Engineer: The target is an ABM domain-containing protein from Pseudomonadota, possibly just one domain of it: MTEKDAMMITLISRWELLDGCPLDLKQALDGLAERVREKEPDTWMYMVHLQAPAPLDADNNPIEPPLPAIPLAQQTEVTFVEIYKDESAFSRHVKGSVFQSFLKEYSHYFKQDPARPGWPATLNTTLARVSGVVRDAACRT
The starting minibinder is: LSVEEIIELGRERLKEIFRRHGVDYDPENDDVEFDYALWAIDLDTGIGYMLGPLREEEVEKLTEEDLEEIAELLRKYGIKRVEVKPIPIEELAQ

Backbone model:
């Protein structure tokens, strides 16, 4: 493992919503990854998720017909899956205008850490990649 | 006024304060890294609202009187118990 590989950061970040996902927040989330793509070349992956219903039944077969999307008013969590080139790239994202503008306009839609008012009470998981594959199709919406 | 409208008044007052100090404040600047963010914390609810991100040089220009000017504005319009303070971004990113 090279020094650069050891510094790469993979992160799953979960942000709890206070009261569903209002439409203006949804629109901001829809646009957030494109702003990251435009401004942050060293953020290697940035994927924004709402909750989705189960795709498979208890026997691991596709549910037919597929369950409907969870309504915005019933959403409880936004999940980010992120890869940064290194610690400096992660720091630049956190201190950068894309993330800070998002916090400025939308942080109060999320549960905040009582010890750090203003900051979303996130559940972060830092991951070390063991192996992987990504197909071009995974980047399509 | 809604809380969002009150906070926007605070954001405009922050811009006014920087203009009075001769500071070219650009919270939308895509080419800089910010070191702090200025928060308005509603002490009754515990909810924080960001007034704007700040570079360290911008924080150095804000006086206690400037912060209280913003806090008094927010109280006047309905956030009765509010604290306005800059918080380092790195303390929050943990």
């Amino acid at each position: 493992m090279t020094e650069k590989d050891a510094m790469m950061i993979t992160l799953i970040s979960r942000w709890e919503l206070l009261d569903g996902c209002p439409l203006d927040l949804k629109q901001a989330l829809d646009g957030l990854a494109e702003r990251v793509r435009e401004k942050e070349p060293d953020t290697w992956m940035y994927m924004v998720h709402l909750q989705a219903p189960a795709p498979l039944d208890a026997d691991n077969n596709p549910i037919e017909p597929p369950l409907p999307a969870i309504p915005l008013a019933q959403q409880t969590e936004v999940t980010f899956v992120e890869i940064y080139k290194d610690e400096s790239a992660f720091s630049r994202h956190v201190k950068g205008s894309v993330f800070q503008s998002f916090l400025k306009e939308y942080s109060h839609y999320f549960k905040q850490d009582p010890a750090r008012p203003g900051w979303p009470a996130t559940l972060n998981t830092t991951l070390a990649r063991v192996s992987g594959v990504v197909r071009d199709a995974a980047c399509r919406t | 006024l809604s809380v969002e409208e009150i906070i926007e008044l605070g954001r405009e007052r922050l811009k006014e304060i920087f203009r009075r100090h001769g500071v070219d404040y650009d919270p939308e600047n895509d080419d800089v890294e910010f070191d702090y963010a200025l928060w308005a914390i509603d002490l009754d609810t515990g909810i924080g609202y960001m007034l704007g991100p700040l570079r360290e040089e911008e924080v150095e220009k804000l006086t206690e009187e400037d912060l209280e000017e913003i806090a008094e504005l927010l109280r006047k319009y309905g956030i009765k118990r509010v604290e306005v303070k800059p918080i380092p971004i790195e303390e929050l990113a943990q």

Analyst: All structures and binding effects discussed here are computed predictions, not experimental measurements.

Engineer: What does M50P, in the binder's second strand, do?

Analyst: It gives a far poorer predicted binder. Met50 rests against the target's Leu103 and Lys104, whereas the proline variant has no reliable docking position. Proline removes a long hydrophobic side chain and a backbone NH, so it probably costs both packing and strand geometry. The starting design remains the template, our best so far.

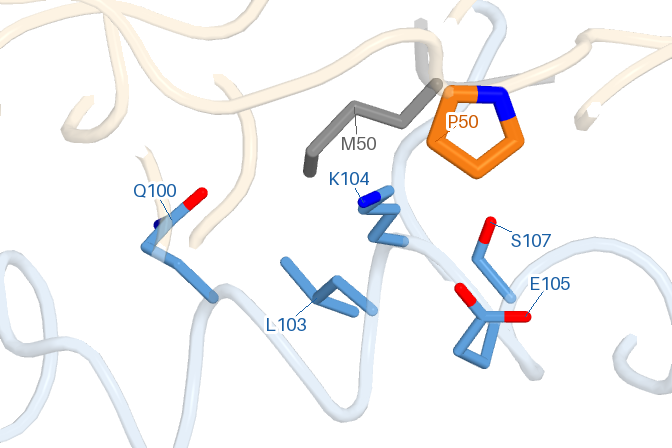
M50P laid onto the earlier pose near target Leu103 and Lys104, with the old side chain gray, the new one orange and target residues blue. Dashes in these pictures mark polar contacts in a single prediction; the text goes by what most predictions agree on, which may be fewer bonds.

Engineer: And D30Y, in a loop?

Analyst: That replacement is computed to be strongly unfavorable. Asp30 forms a salt bridge with the target's Lys39 and a hydrogen bond with its Ser97. With tyrosine, the binder's placement becomes uncertain, plausibly because a bulky neutral ring cannot stand in for a compact carboxylate.

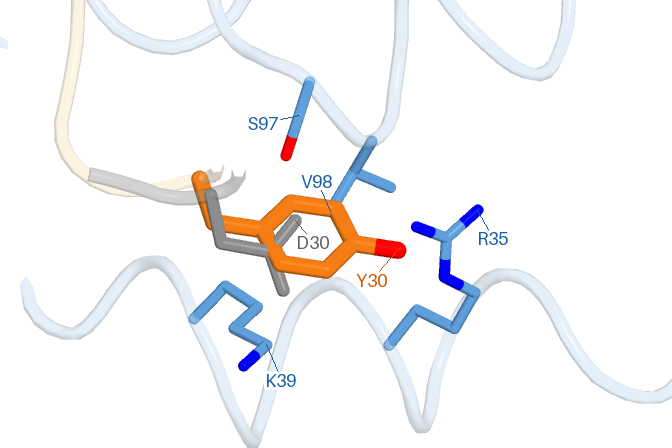
D30Y laid onto the earlier pose, near target Lys39 and Ser97.

Engineer: How does L92M, in the C-terminal loop, fare?

Analyst: It outperforms the template in silico and takes its place. Met92 keeps leucine's packing against target Trp119, though the backbone hydrogen bonds to target Arg116 and Trp119 disappear. Meanwhile, binder Trp39 gains contact with target Ser107. The flexible, unbranched methionine may let this region settle more comfortably.

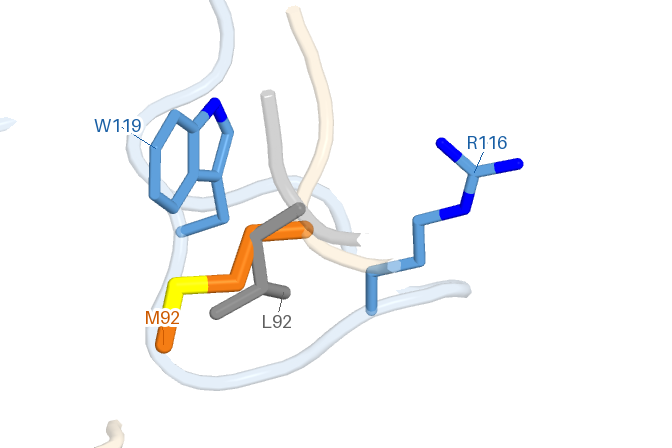
L92M beside target Arg116 and Trp119.

Engineer: What about F34Y in a loop, together with M50W?

Analyst: The pair is a much poorer predicted binder. Phe34 lies against target Ser97, and its backbone hydrogen-bonds to that of target Lys95, while Met50 covers target Leu103 and Lys104. The variant finds no dependable binding mode. Both replacements add bulk, so crowding is possible, but neither can be singled out.

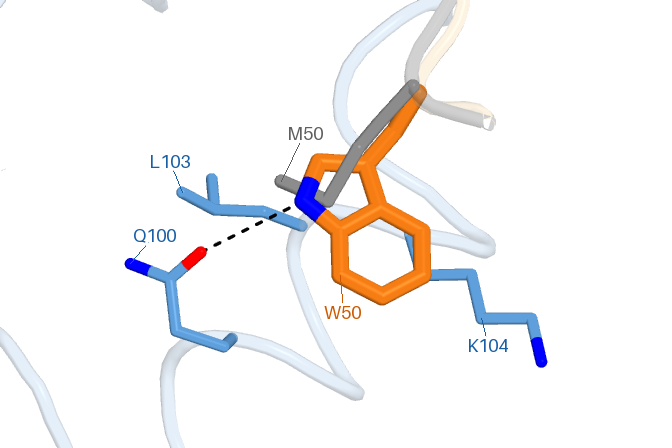
M50W with target Gln100, Leu103 and Lys104.

Engineer: Suppose F34E is combined with A93H, near the C terminus.

Analyst: This underperforms badly in silico. Glutamate puts a charge where the Phe34 ring meets target Ser97, and histidine enlarges Ala93, which sits against target Trp119. The complex is too uncertain to read new contacts from, and either replacement could be responsible.

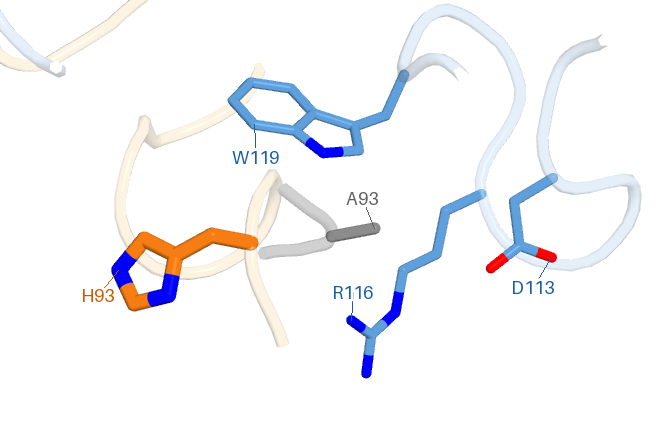
A93H laid onto the earlier pose, near target Asp113, Arg116 and Trp119.

Engineer: What happens with W39F, in the first strand?

Analyst: It is computed to be unfavorable. Trp39 contacts the target's Ser107 and Gly118, while phenylalanine contacts Gly118 and Trp119 instead. Binder Met92 gains contact with target Arg116, but binder Glu28 loses a hydrogen bond to target Ser101. A smaller ring with no polar group may suit this site less well.

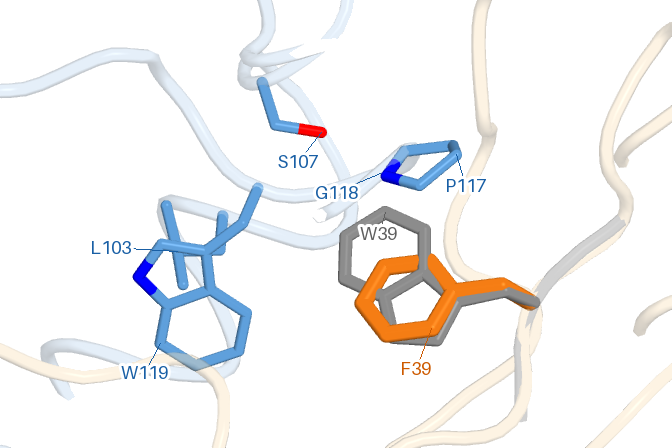
W39F among target Ser107, Gly118 and Trp119.

Engineer: And I87R, in the third strand?

Analyst: Predicted binding is essentially unchanged, so the template stays. Ile87 only grazes target Pro117, whereas arginine hydrogen-bonds to that residue's backbone. Binder Asp35 gains a salt bridge to target Lys95, but binder Ile89 loses contact with the same lysine. The gains and losses may cancel.

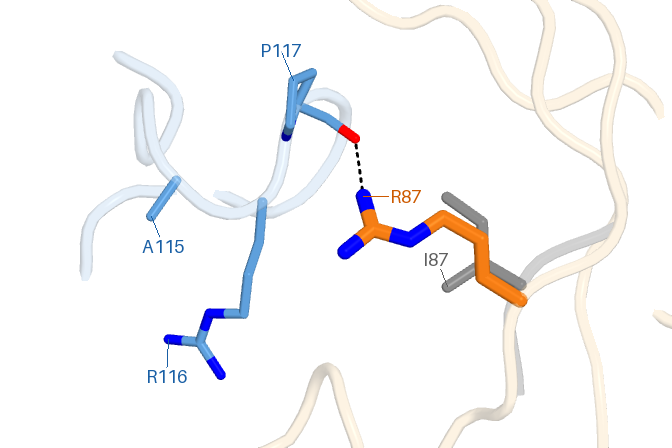
I87R near target Ala115, Arg116 and Pro117.

Engineer: Back at position 39, how does W39Y do?

Analyst: It performs about as well as the template in silico and is not adopted. Tyr39 keeps the contact with target Gly118, gives up Ser107 and hydrogen-bonds to target Trp119. Binder Ile89 and Met92 also gain contacts with target Trp119 and Arg116, respectively. Phenylalanine loses Ser107 too, so tyrosine's hydrogen bond may be what compensates here.

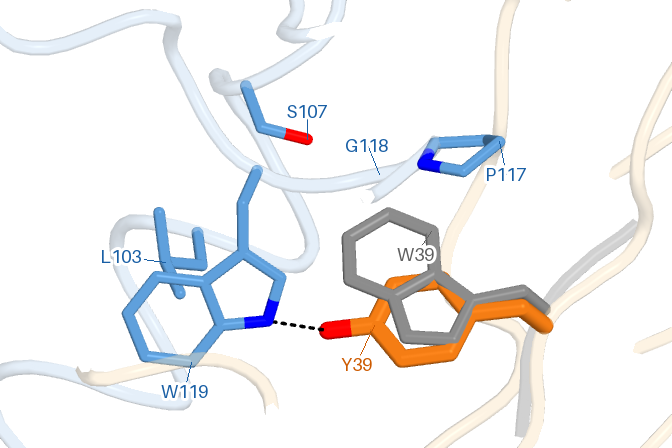
W39Y among target Ser107, Gly118 and Trp119.

Engineer: What does the loop replacement E28H give?

Analyst: A far poorer predicted binder. Glu28 makes a salt bridge with target Lys104 and a hydrogen bond with target Ser101, and the histidine variant cannot be placed with confidence. Histidine is shorter and mostly neutral, so losing the charge pairing is a likely cause.

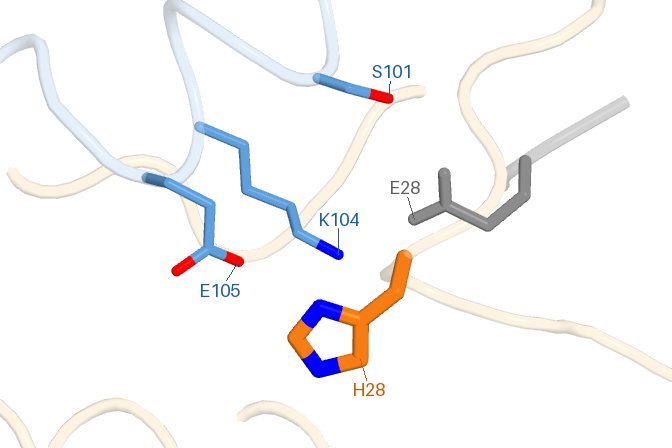
E28H laid onto the earlier pose, near target Ser101 and Lys104.

Engineer: How about I47Y and P53E, both in the second strand?

Analyst: Together they are computed to be highly unfavorable. Ile47 brushes the target's His108 and Gln112, and Pro53 sits against its Gln100. No well-defined complex emerges afterward. The larger ring might disturb the strand, or glutamate might forfeit proline's rigidity and packing; this variant cannot separate the two.

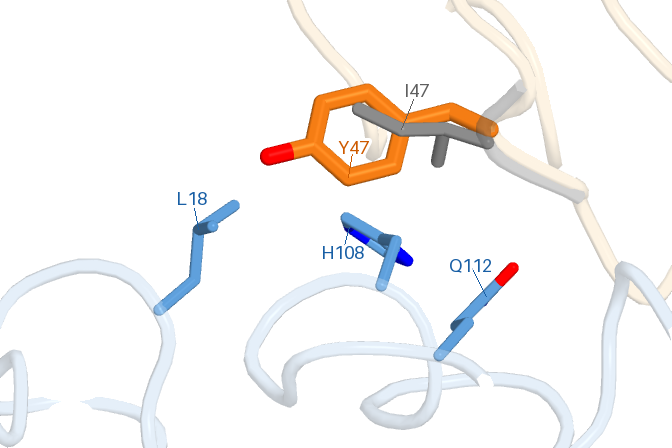
I47Y laid onto the earlier pose, near target His108 and Gln112.

Engineer: And the neighboring replacements M92I and A93V?

Analyst: They underperform in silico. Met92 and Ala93 both lean on target Trp119. In the variant, Ile92 meets target Phe90 instead, and Val93 has no lasting contact. Both new residues branch next to the backbone, which may redirect the tail, though their separate effects are unknown.

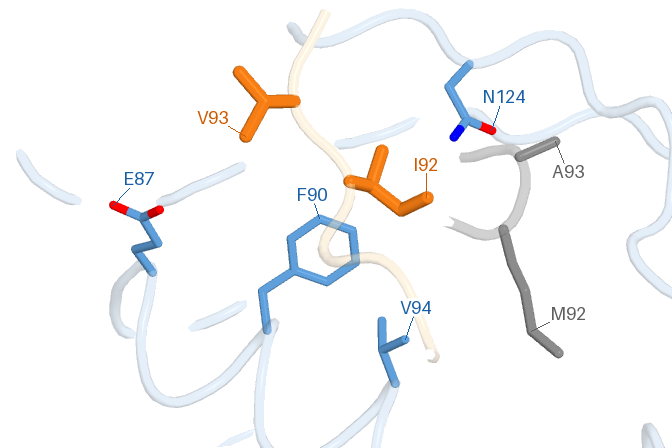
M92I and A93V with the old binder laid onto the new pose, near target Phe90 and Val94.

Engineer: What does I47A do alone?

Analyst: It makes a much poorer predicted binder. Of isoleucine's faint contacts with target His108 and Gln112, alanine retains only the latter, and binder Trp39 loses target Ser107. These small changes hardly explain so large a drop. Ile47 may support the binder's own sheet, since isoleucine favors strands more than alanine does.

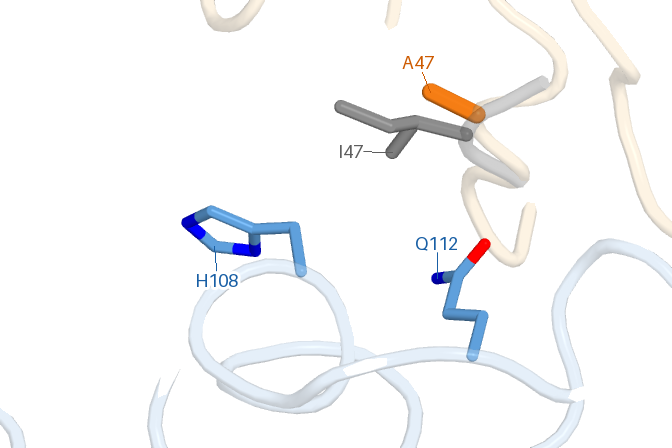
I47A near target His108 and Gln112.

Engineer: What about L51F in the second strand, with Q94S at the C terminus?

Analyst: The combination is computed to be unfavorable. Before and after, position 51 only skims target Lys104, and position 94 only skims target Asn124. Binder Met50 even gains contact with target Gln100, so the contacts do not account for the decline.

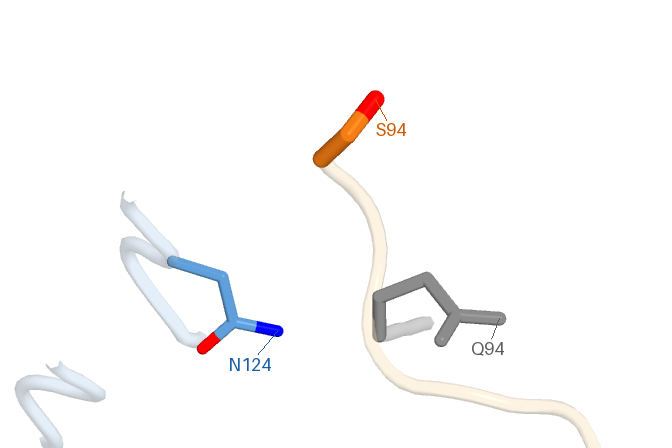
Q94S with the old binder laid onto the new pose, near target Asn124.

Engineer: And R55L in a loop, with L73F in the third helix?

Analyst: This variant is a better predicted binder and becomes the template, carrying both replacements alongside Met92. Neither position has a persistent target contact, before or after. An effect on the binder's own fold is conceivable, but the interface offers no explanation, and neither replacement can take the credit alone.

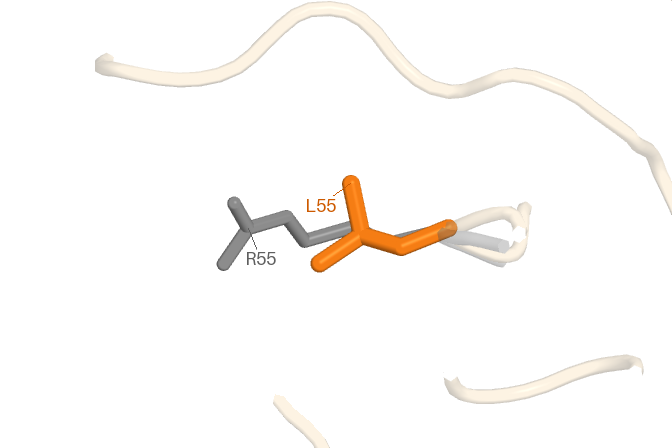
R55L, with no target residue close enough to be drawn.

Engineer: Does G48S, in the second strand, change anything?

Analyst: It is computed to be roughly neutral, and glycine stays. Either residue hydrogen-bonds to target Gln112 through its backbone, which is probably why a small side chain is tolerated. Binder Ile87 gains packing against target Pro117, without evident benefit.

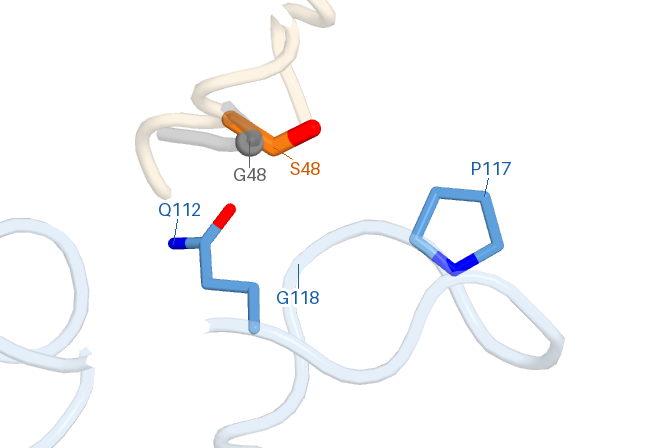
G48S near target Gln112, Pro117 and Gly118.

Engineer: Returning to position 87, what does I87T do?

Analyst: It outperforms the template in silico and is carried forward. Isoleucine's glancing contact with target Pro117 gives way to a hydrogen bond from Thr87 to target Trp119, and binder Ala37 now rests against that tryptophan too. Threonine keeps a strand-friendly branched shape while adding a hydroxyl. Arginine's hydrogen bond brings no gain, so the short reach and the particular partner probably matter.

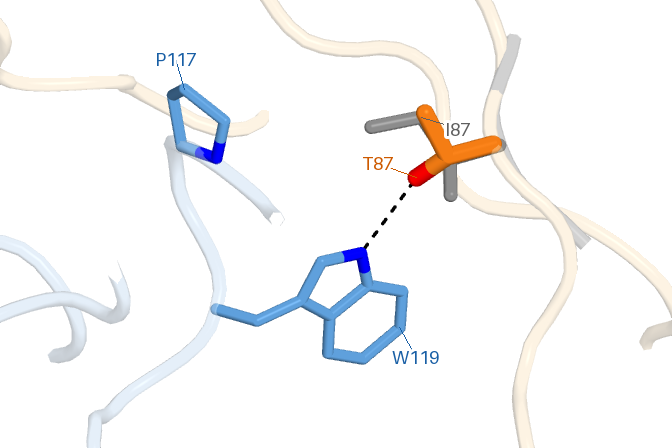
I87T beside target Pro117 and Trp119.

Engineer: On this template, how do W39Y and M92D do together?

Analyst: They yield a poorer predicted binder. Tyr39 keeps tryptophan's contacts with target Gly118 and Trp119 but not Ser107, and its earlier hydrogen bond is absent. Met92 by now only lightly touches target Phe90 and Asn124, and aspartate makes no stable contact. Binder Ala37 also loses target Trp119. W39Y is neutral on an earlier template, which casts suspicion on Asp92, but the surroundings have changed.

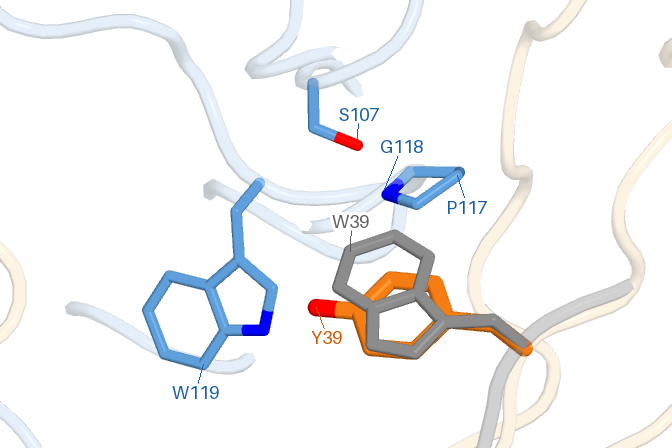
W39Y with target Ser107, Gly118 and Trp119.

Engineer: And D30F?

Analyst: It underperforms heavily in silico. Aspartate's salt bridge to target Lys39 and hydrogen bond to target Ser97 vanish, leaving the ring just grazing Ser97. Farther away, binder Glu4 loses its hydrogen bond to target His108, and binder Ile89 loses target Lys95. Together with the tyrosine result, this suggests that the site needs a small acidic group.

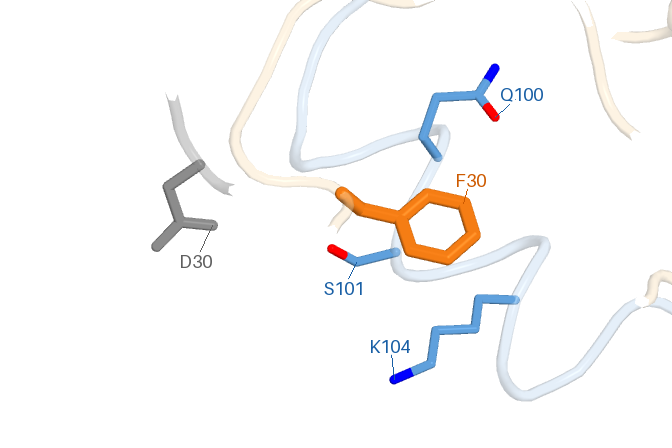
D30F with the old binder laid onto the new pose, near target Gln100, Ser101 and Lys104.

Engineer: Which design comes out best overall?

Analyst: The one carrying R55L, L73F, I87T and L92M. It is a far better predicted binder than the start, with a confidently modelled interface: LSVEEIIELGRERLKEIFRRHGVDYDPENDDVEFDYALWAIDLDTGIGYMLGPLLEEEVEKLTEEDLEEIAEFLRKYGIKRVEVKPTPIEEMAQ

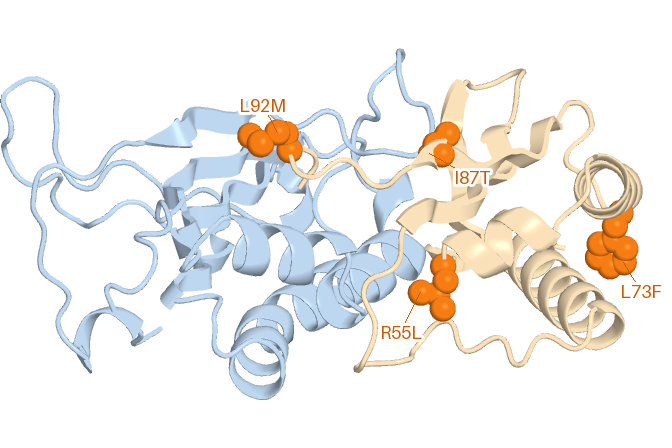
The final complex, with the target pale blue, the binder pale orange and side chains that differ from the start as orange spheres.

Engineer: So what does this target want from a binder?

Analyst: The predictions favor acidic partners for its lysines, above all Asp30 facing target Lys39 and Ser97. Glu28 also seems worth keeping, although its bridge to target Lys104 is not among the final design's main contacts. Binder Arg11 and Glu90 pair with target Glu105 and Arg116, but neither is varied here.

Along the target's helical surface, the modelled interface relies on nonpolar packing: Met50 against Leu103 and Lys104, Pro53 against Gln100, and Phe34 against Ser97. The evidence for the last two comes only from paired replacements. Around target Gly118 and Trp119, the predictions favor an aromatic residue able to hydrogen-bond at binder position 39, and a short, polar threonine at 87. Methionine is the preferred residue tried at 92, and Ile47 matters despite its slight contact. Leu55 and Phe73 help as a pair, away from the interface.

The predictions argue against aromatic rings at binder position 30, histidine at 28, proline at 50, alanine at 47 and phenylalanine at 39.